Student: An arginine on the target, a DUF86 domain-containing protein, faces a cluster of acidic side chains on a helical minibinder. How does it fit into the site?

The target sequence: MPLNKENLQIKLKQLEEYISDVKKMEQKPENQFIERSDTEILAERHIEKACQTALDIANHIVAENGLGTVTMYRELGFILAKENIITSDMAQKLAKIAGFRNRLVHEYATLSPKIIYQIVHQDIEDLTQFAKQIYLYLQKNV

The starting binder: DLLDEFEDVKEDKEDVFEFLDEAEDFFDEKYAKGGISYDDYKEFDELADKLYDYYENDGDEDEIKEVLEELEALFEKFENQ

Co-folded model of the target and the binder:
Amino acid sequence: MPLNKENLQIKLKQLEEYISDVKKMEQKPENQFIERSDTEILAERHIEKACQTALDIANHIVAENGLGTVTMYRELGFILAKENIITSDMAQKLAKIAGFRNRLVHEYATLSPKIIYQIVHQDIEDLTQFAKQIYLYLQKNV
Amino acid sequence: DLLDEFEDVKEDKEDVFEFLDEAEDFFDEKYAKGGISYDDYKEFDELADKLYDYYENDGDEDEIKEVLEELEALFEKFENQ
Repeated sequence: MPLNKENLQIKLKQLEEYISDVKKMEQKPENQFIERSDTEILAERHIEKACQTALDIANHIVAENGLGTVTMYRELGFILAKENIITSDMAQKLAKIAGFRNRLVHEYATLSPKIIYQIVHQDIEDLTQFAKQIYLYLQKNV
Repeated sequence: DLLDEFEDVKEDKEDVFEFLDEAEDFFDEKYAKGGISYDDYKEFDELADKLYDYYENDGDEDEIKEVLEELEALFEKFENQ
């Protein structure tokens, strides 16, 4: 069966909203990213949602296309890249995103404020590029 | 050596997590380039999860050190490839 584009398009729109929420934190100066501050906690929540949504999209594509048994989030990007759905470079970035998500779901193992700041200003753009590659994939499989 | 850096693993939790960040980048790159098997990559992922679990559940220091020893052994295995 062809992939269900409508469900993936809904997830992609949701991902774009979560990416936007993270990018809004870009306006905050670095010195407001203090451990357990309101700014740091809010950024963590936005980042977690964005990362989880991207990984859910990847997992959905893997499952819908029968691309193997998935045992760790970290492998999802590499499965997609093997199928030429995303680039090999994006697969490495998605593995890094999986690492961020794995940290953020453990209450005591939150990312340092410095890393949170880096994600807000730099790494979050990788999710924009991921969404773009998935949109292109969906267009090719009309 | 990783174990030489972490003589008090419970007090040095942030340093252990910073090492783990560097290790993730290393193993992700190795896997992307075909330099590590799926099974060894999965072993890394499982070891990282064990570290998170032990710190989250205030795990025994000896268990944390054992996981760090396994990570070091895995890291050394691929430095020599």

Tutor: That is target R74, which forms salt bridges with E24 and D28 on the binder's second helix and D45 on its third. Binder tyrosines lie against target M72 and F78, while target R103 meets binder D21 and Y52. All structures and binding outcomes here are computational estimates, and none has been measured.

Student: What does E22A/Y38F in the binder do?

Tutor: It is predicted to weaken binding, so the starting design stays. Position 22 has no stable target contact either way. F38 still rests against target M72 and E75, but lacks the hydroxyl that hydrogen-bonds to T71 and E75. That loss is the likelier cause, though the mutations are not separated.

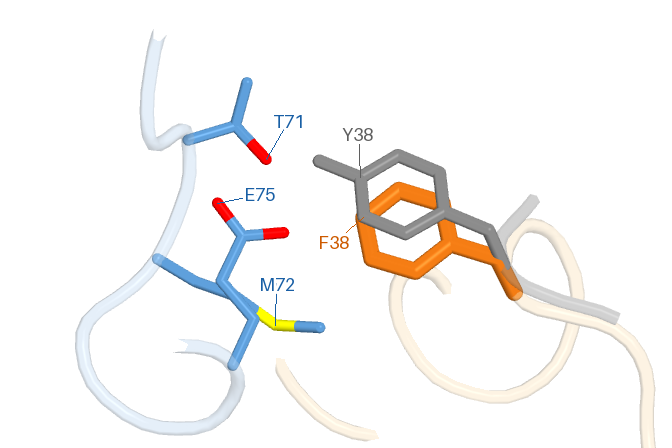
Y38F beside target T71, M72 and E75, with the old side chain gray, the new one orange and target residues blue. Each close-up shows one of several predicted models, with close polar atoms joined by dashes; some don't hold up in repeat predictions, and the text doesn't count them.

Student: And K42M/Y54K/Y55M, on the third helix?

Tutor: Predicted affinity decreases sharply. Originally binder K42 lies against target M72, binder Y55 grazes target Y108, and position 54 has no lasting contact. The mutant cannot be placed reliably on the target, so its contacts offer no explanation.

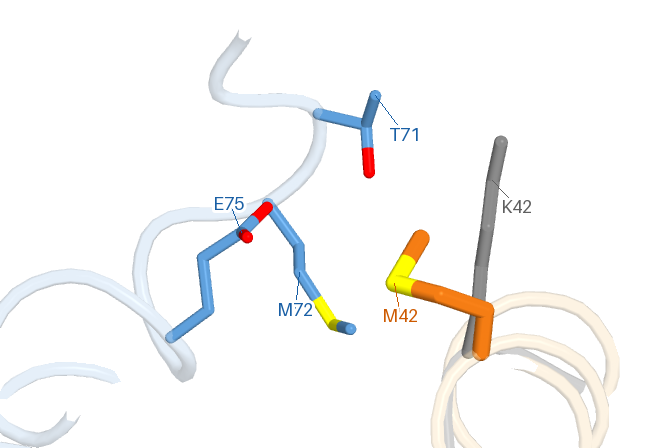
K42M overlaid on the earlier pose, near target T71, M72 and E75.

Student: How does D45G/Y52W fare?

Tutor: This pair is predicted to weaken binding. Glycine gives up the salt bridge to target R74 and the contact with M72. Tryptophan lies against target R103 and L111, without the tyrosine's hydrogen bond to R103. Despite new contacts elsewhere, binder D21 also loses its salt bridge, so the polar losses may outweigh the gains.

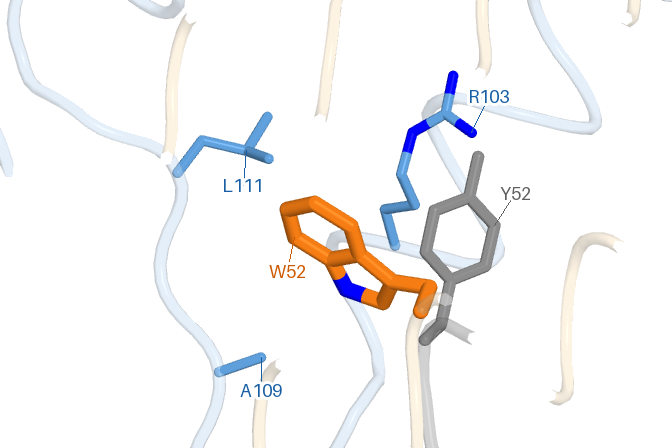
Y52W near target R103, A109 and L111, with the old binder overlaid on the new pose.

Student: What about D21Q/D28L/Y31F?

Tutor: Predicted affinity falls steeply, and no dependable bound arrangement emerges. The mutations remove the charges that pair with target R103 and R74, plus the hydroxyl of the ring beside F78. Losing both salt bridges is a plausible cause.

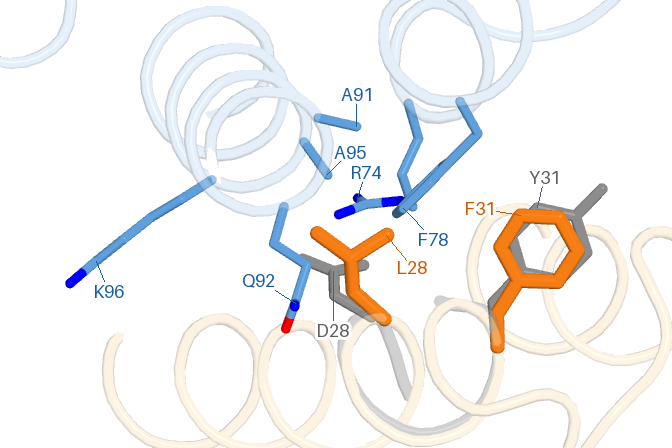
D28L and Y31F overlaid on the earlier pose, near target R74, F78 and A95.

Student: What happens with E24D/D28I/Y52W?

Tutor: It is predicted to strengthen binding and becomes the best design so far. Binder E24 pairs only with target R74, whereas the shorter D24 bridges both R74 and R103. Isoleucine at 28 trades a salt bridge for packing against target Q92, A95 and K96, whose carbon-rich parts should suit a hydrophobic side chain. Binder W52 rests on target R103 and hydrogen-bonds to its backbone. No single mutation can take the credit.

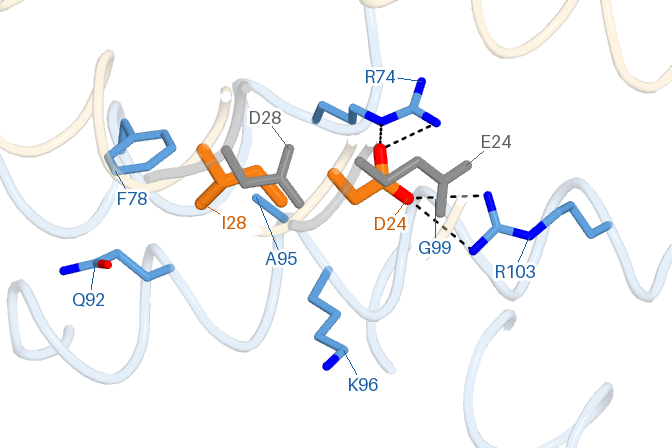
D28I and E24D with target R74, Q92, A95, K96 and R103.

Student: Building on that, what does D25P/I28M/Y31Q do?

Tutor: It is predicted to weaken binding greatly, leaving no trustworthy model of the complex. Binder D25 can no longer pair with target K96, the ring against target F78 is gone, and a flexible methionine replaces the isoleucine. Proline may also distort the second helix, since it cannot donate a backbone hydrogen bond.

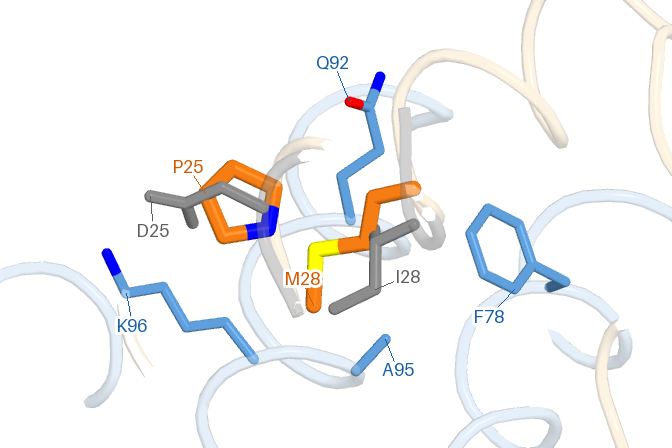
I28M and D25P overlaid on the earlier pose, near target F78, Q92, A95 and K96.

Student: And F17L/D45G?

Tutor: Predicted affinity increases, making this the best design so far. Leucine keeps the phenylalanine's contacts with target R103 and I115 but drops F100 and L111. Glycine only brushes target R74, where the aspartate has a salt bridge and a backbone hydrogen bond. These losses do not explain the gain. D45G also appears in an earlier mutant with lower predicted affinity, so its own effect is unclear.

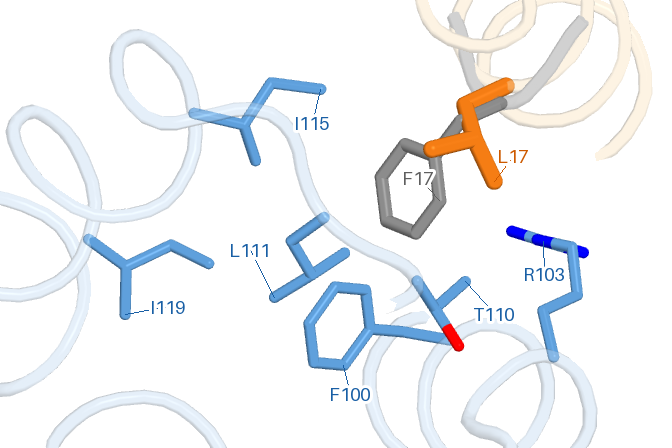
F17L among target F100, R103, L111 and I115.

Student: With those carried forward, how does E14D/Y38F/L51A compare?

Tutor: There is a large decrease in predicted affinity. Binder E14 hydrogen-bonds to target S112 and touches I115, which the shorter aspartate apparently cannot reach. Binder F38 again lacks the bonds to target T71 and E75, while position 51 has no regular contact before or after. Either polar loss could matter.

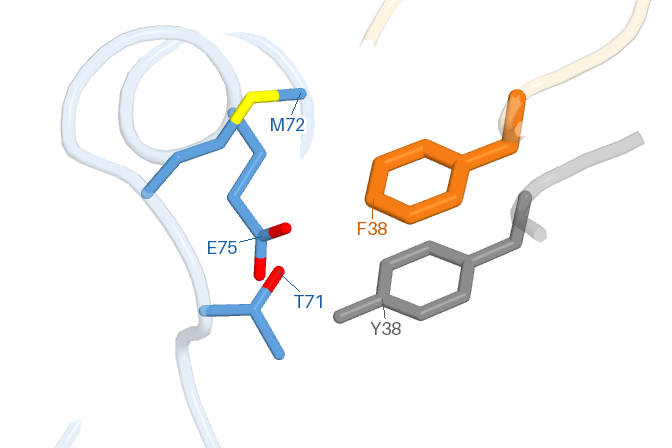
Y38F next to target T71, M72 and E75.

Student: What if two tyrosines change, in Y38F/Y41F?

Tutor: Binding is predicted to weaken greatly. Both rings keep their packing, but the hydrogen bonds from position 38 to target T71 and E75, and from position 41 to the backbone of target R74, disappear. Binder E14 also slips off target I115. Since only hydroxyls are removed, at least one of them appears important.

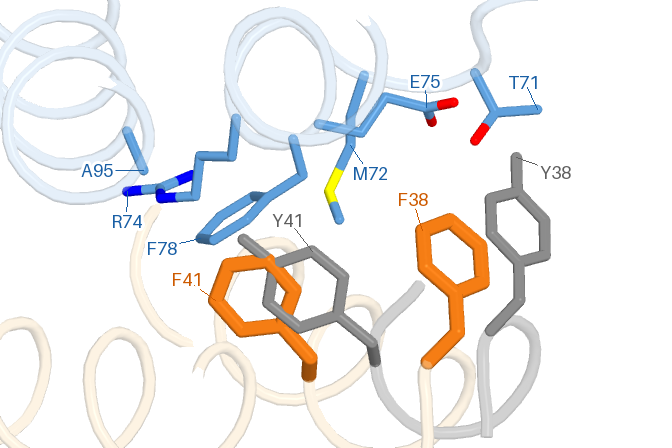
Y41F and Y38F with target T71, M72, R74, E75 and F78.

Student: What comes of E14K/D21W/Y41F?

Tutor: Predicted affinity decreases. Tryptophan exchanges the salt bridge with target K96 for packing against K96, F100, I115 and I119. Meanwhile, lysine at 14 loses hold of target S112 and I115, and binder F41 lacks the bond to the target backbone. The added hydrophobic contact seems not to repay those losses.

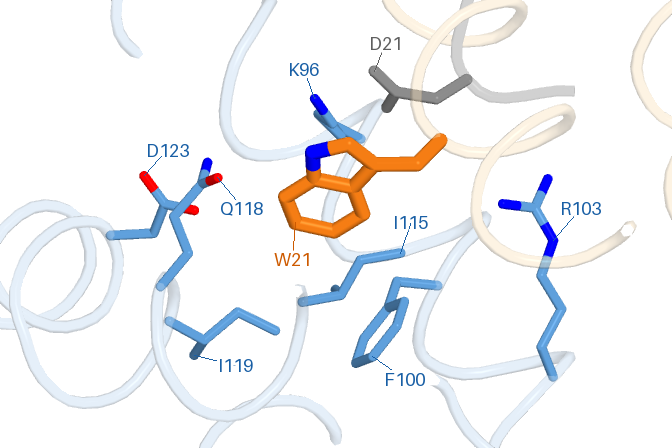
D21W among target K96, F100, I115 and I119.

Student: And E14R/A32R/E56T?

Tutor: This mutant is also predicted to weaken binding. Arginine at 32 keeps the alanine's contacts with target F78 and Q92 and adds a hydrogen bond to Q92. Position 56 has no settled partner either way. Suspicion falls on arginine at 14, which loses target S112 and I115.

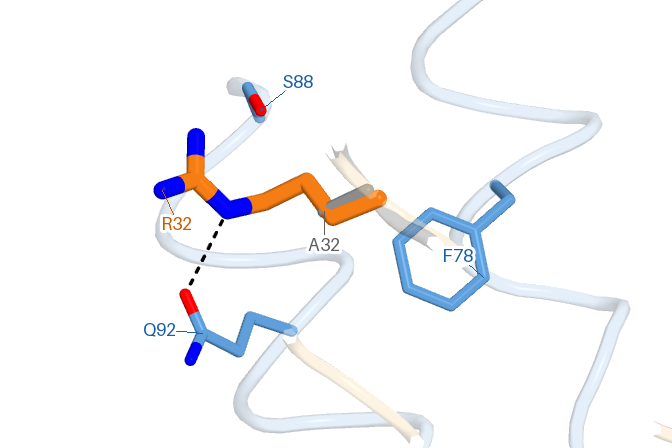
A32R beside target F78, S88 and Q92.

Student: How about K13F/E14Q/D24N?

Tutor: Predicted affinity drops sharply. Position 13 loses target T110, and position 14 loses S112 and I115. At 24, neutral asparagine offers a hydrogen bond to target R74 in place of salt bridges to both arginines. Its shape resembles aspartate's, so charge probably matters here, though the other mutations may contribute.

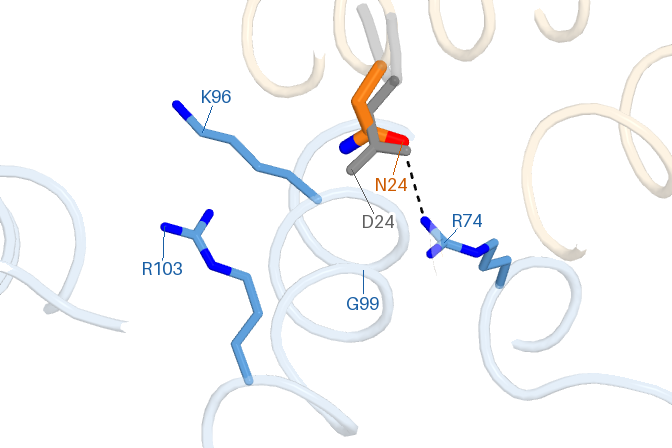
D24N with target R74, K96, G99 and R103.

Student: What does E29K/Y38F/D49P do?

Tutor: It is predicted to weaken binding severely, and the mutant's placement is uncertain. Binder E29 only skims target Q92, but binder D49 forms a salt bridge with target R74 and a hydrogen bond with N102. Proline can supply neither and may bend the third helix, and the hydroxyl at 38 is missing too.

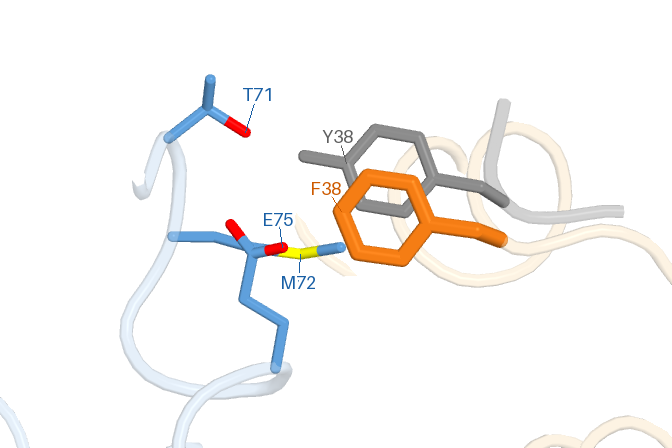
Y38F overlaid on the earlier pose, near target T71, M72 and E75.

Student: And the lysines in G45K/E56K?

Tutor: They bring a large decrease in predicted affinity, with no reliable complex to inspect. Binder E56 has no stable contact, whereas G45 sits just beside target R74. A long, positive side chain there could crowd and repel the arginine.

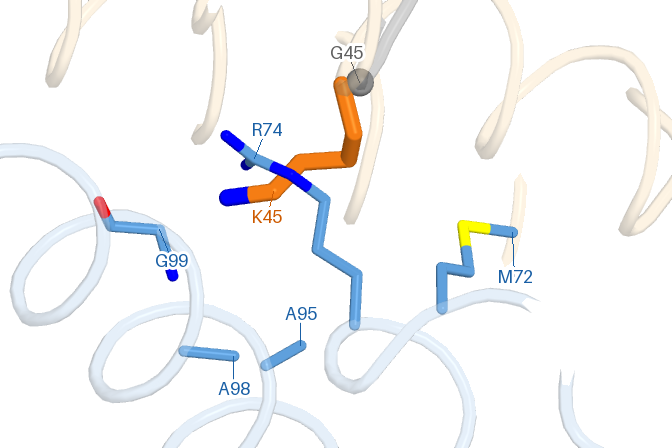
G45K overlaid on the earlier pose, near target M72, R74 and A98.

Student: Where does L20Y/D49S/E56L land?

Tutor: Far below the best design so far in predicted affinity, and its binding geometry is unresolved. Binder L20 nestles against target R103, where tyrosine may be too bulky. Serine at 49 removes the charge facing target R74, as proline does, which hints that this acid is useful.

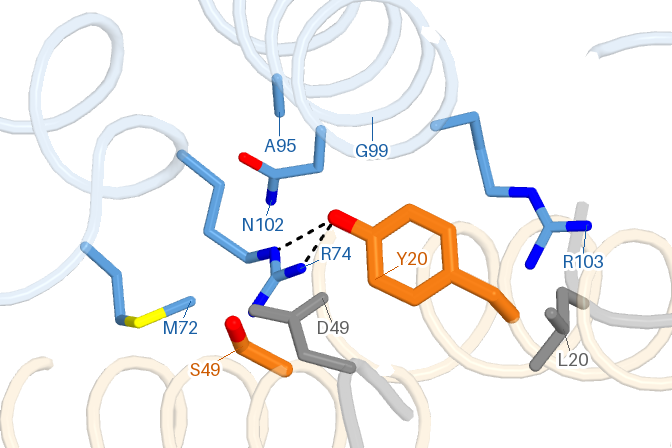
D49S and L20Y with target R74, N102 and R103.

Student: What about D24E/Y38E/E56F?

Tutor: Binding is predicted to weaken greatly, again without a credible bound structure. Glutamate at 38 removes the ring against target M72 and could repel E75. The longer acid at 24 may fit less well between the target arginines, although the starting design accommodates it. Position 56 has no steady contact to lose.

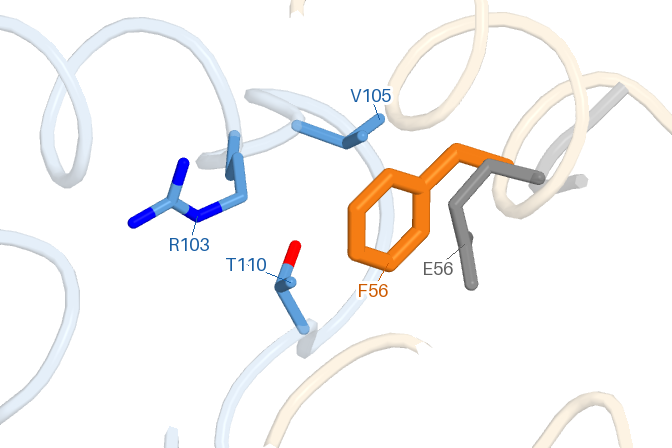
E56F overlaid on the earlier pose, near target R103, V105 and T110.

Student: Which design comes out best overall?

Tutor: The one carrying F17L/E24D/D28I/D45G/Y52W, whose predicted affinity is far above the starting design's.

Its sequence: DLLDEFEDVKEDKEDVLEFLDEADDFFIEKYAKGGISYDDYKEFGELADKLWDYYENDGDEDEIKEVLEELEALFEKFENQ

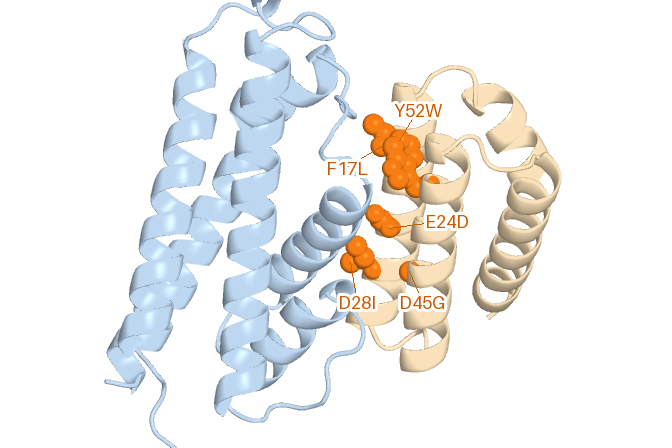
The whole final complex, with the target pale blue, the binder pale orange and side chains that differ from the start as orange spheres.

Student: So what does this target want from a binder?

Tutor: The predictions favor acids facing its positive residues: binder D24 between target R74 and R103, binder D49 by target R74 and N102, and binder D21 and D25 by target K96. They favor tyrosines at 38 and 41, whose rings cover target M72 while their hydroxyls make hydrogen bonds. At 14, glutamate reaches target S112, as none of the replacements tried does.

Around those polar contacts, the preferred design sets binder L17, L20 and W52 against target R103, binder I28 against target A95, and binder Y31 and A32 against target F78. Because the mutations come in groups, each preference is an inference. The predictions argue against stripping the hydroxyls at 38 and 41, neutralizing those acids, putting proline in the interface helices, and placing lysine at 45 beside target R74.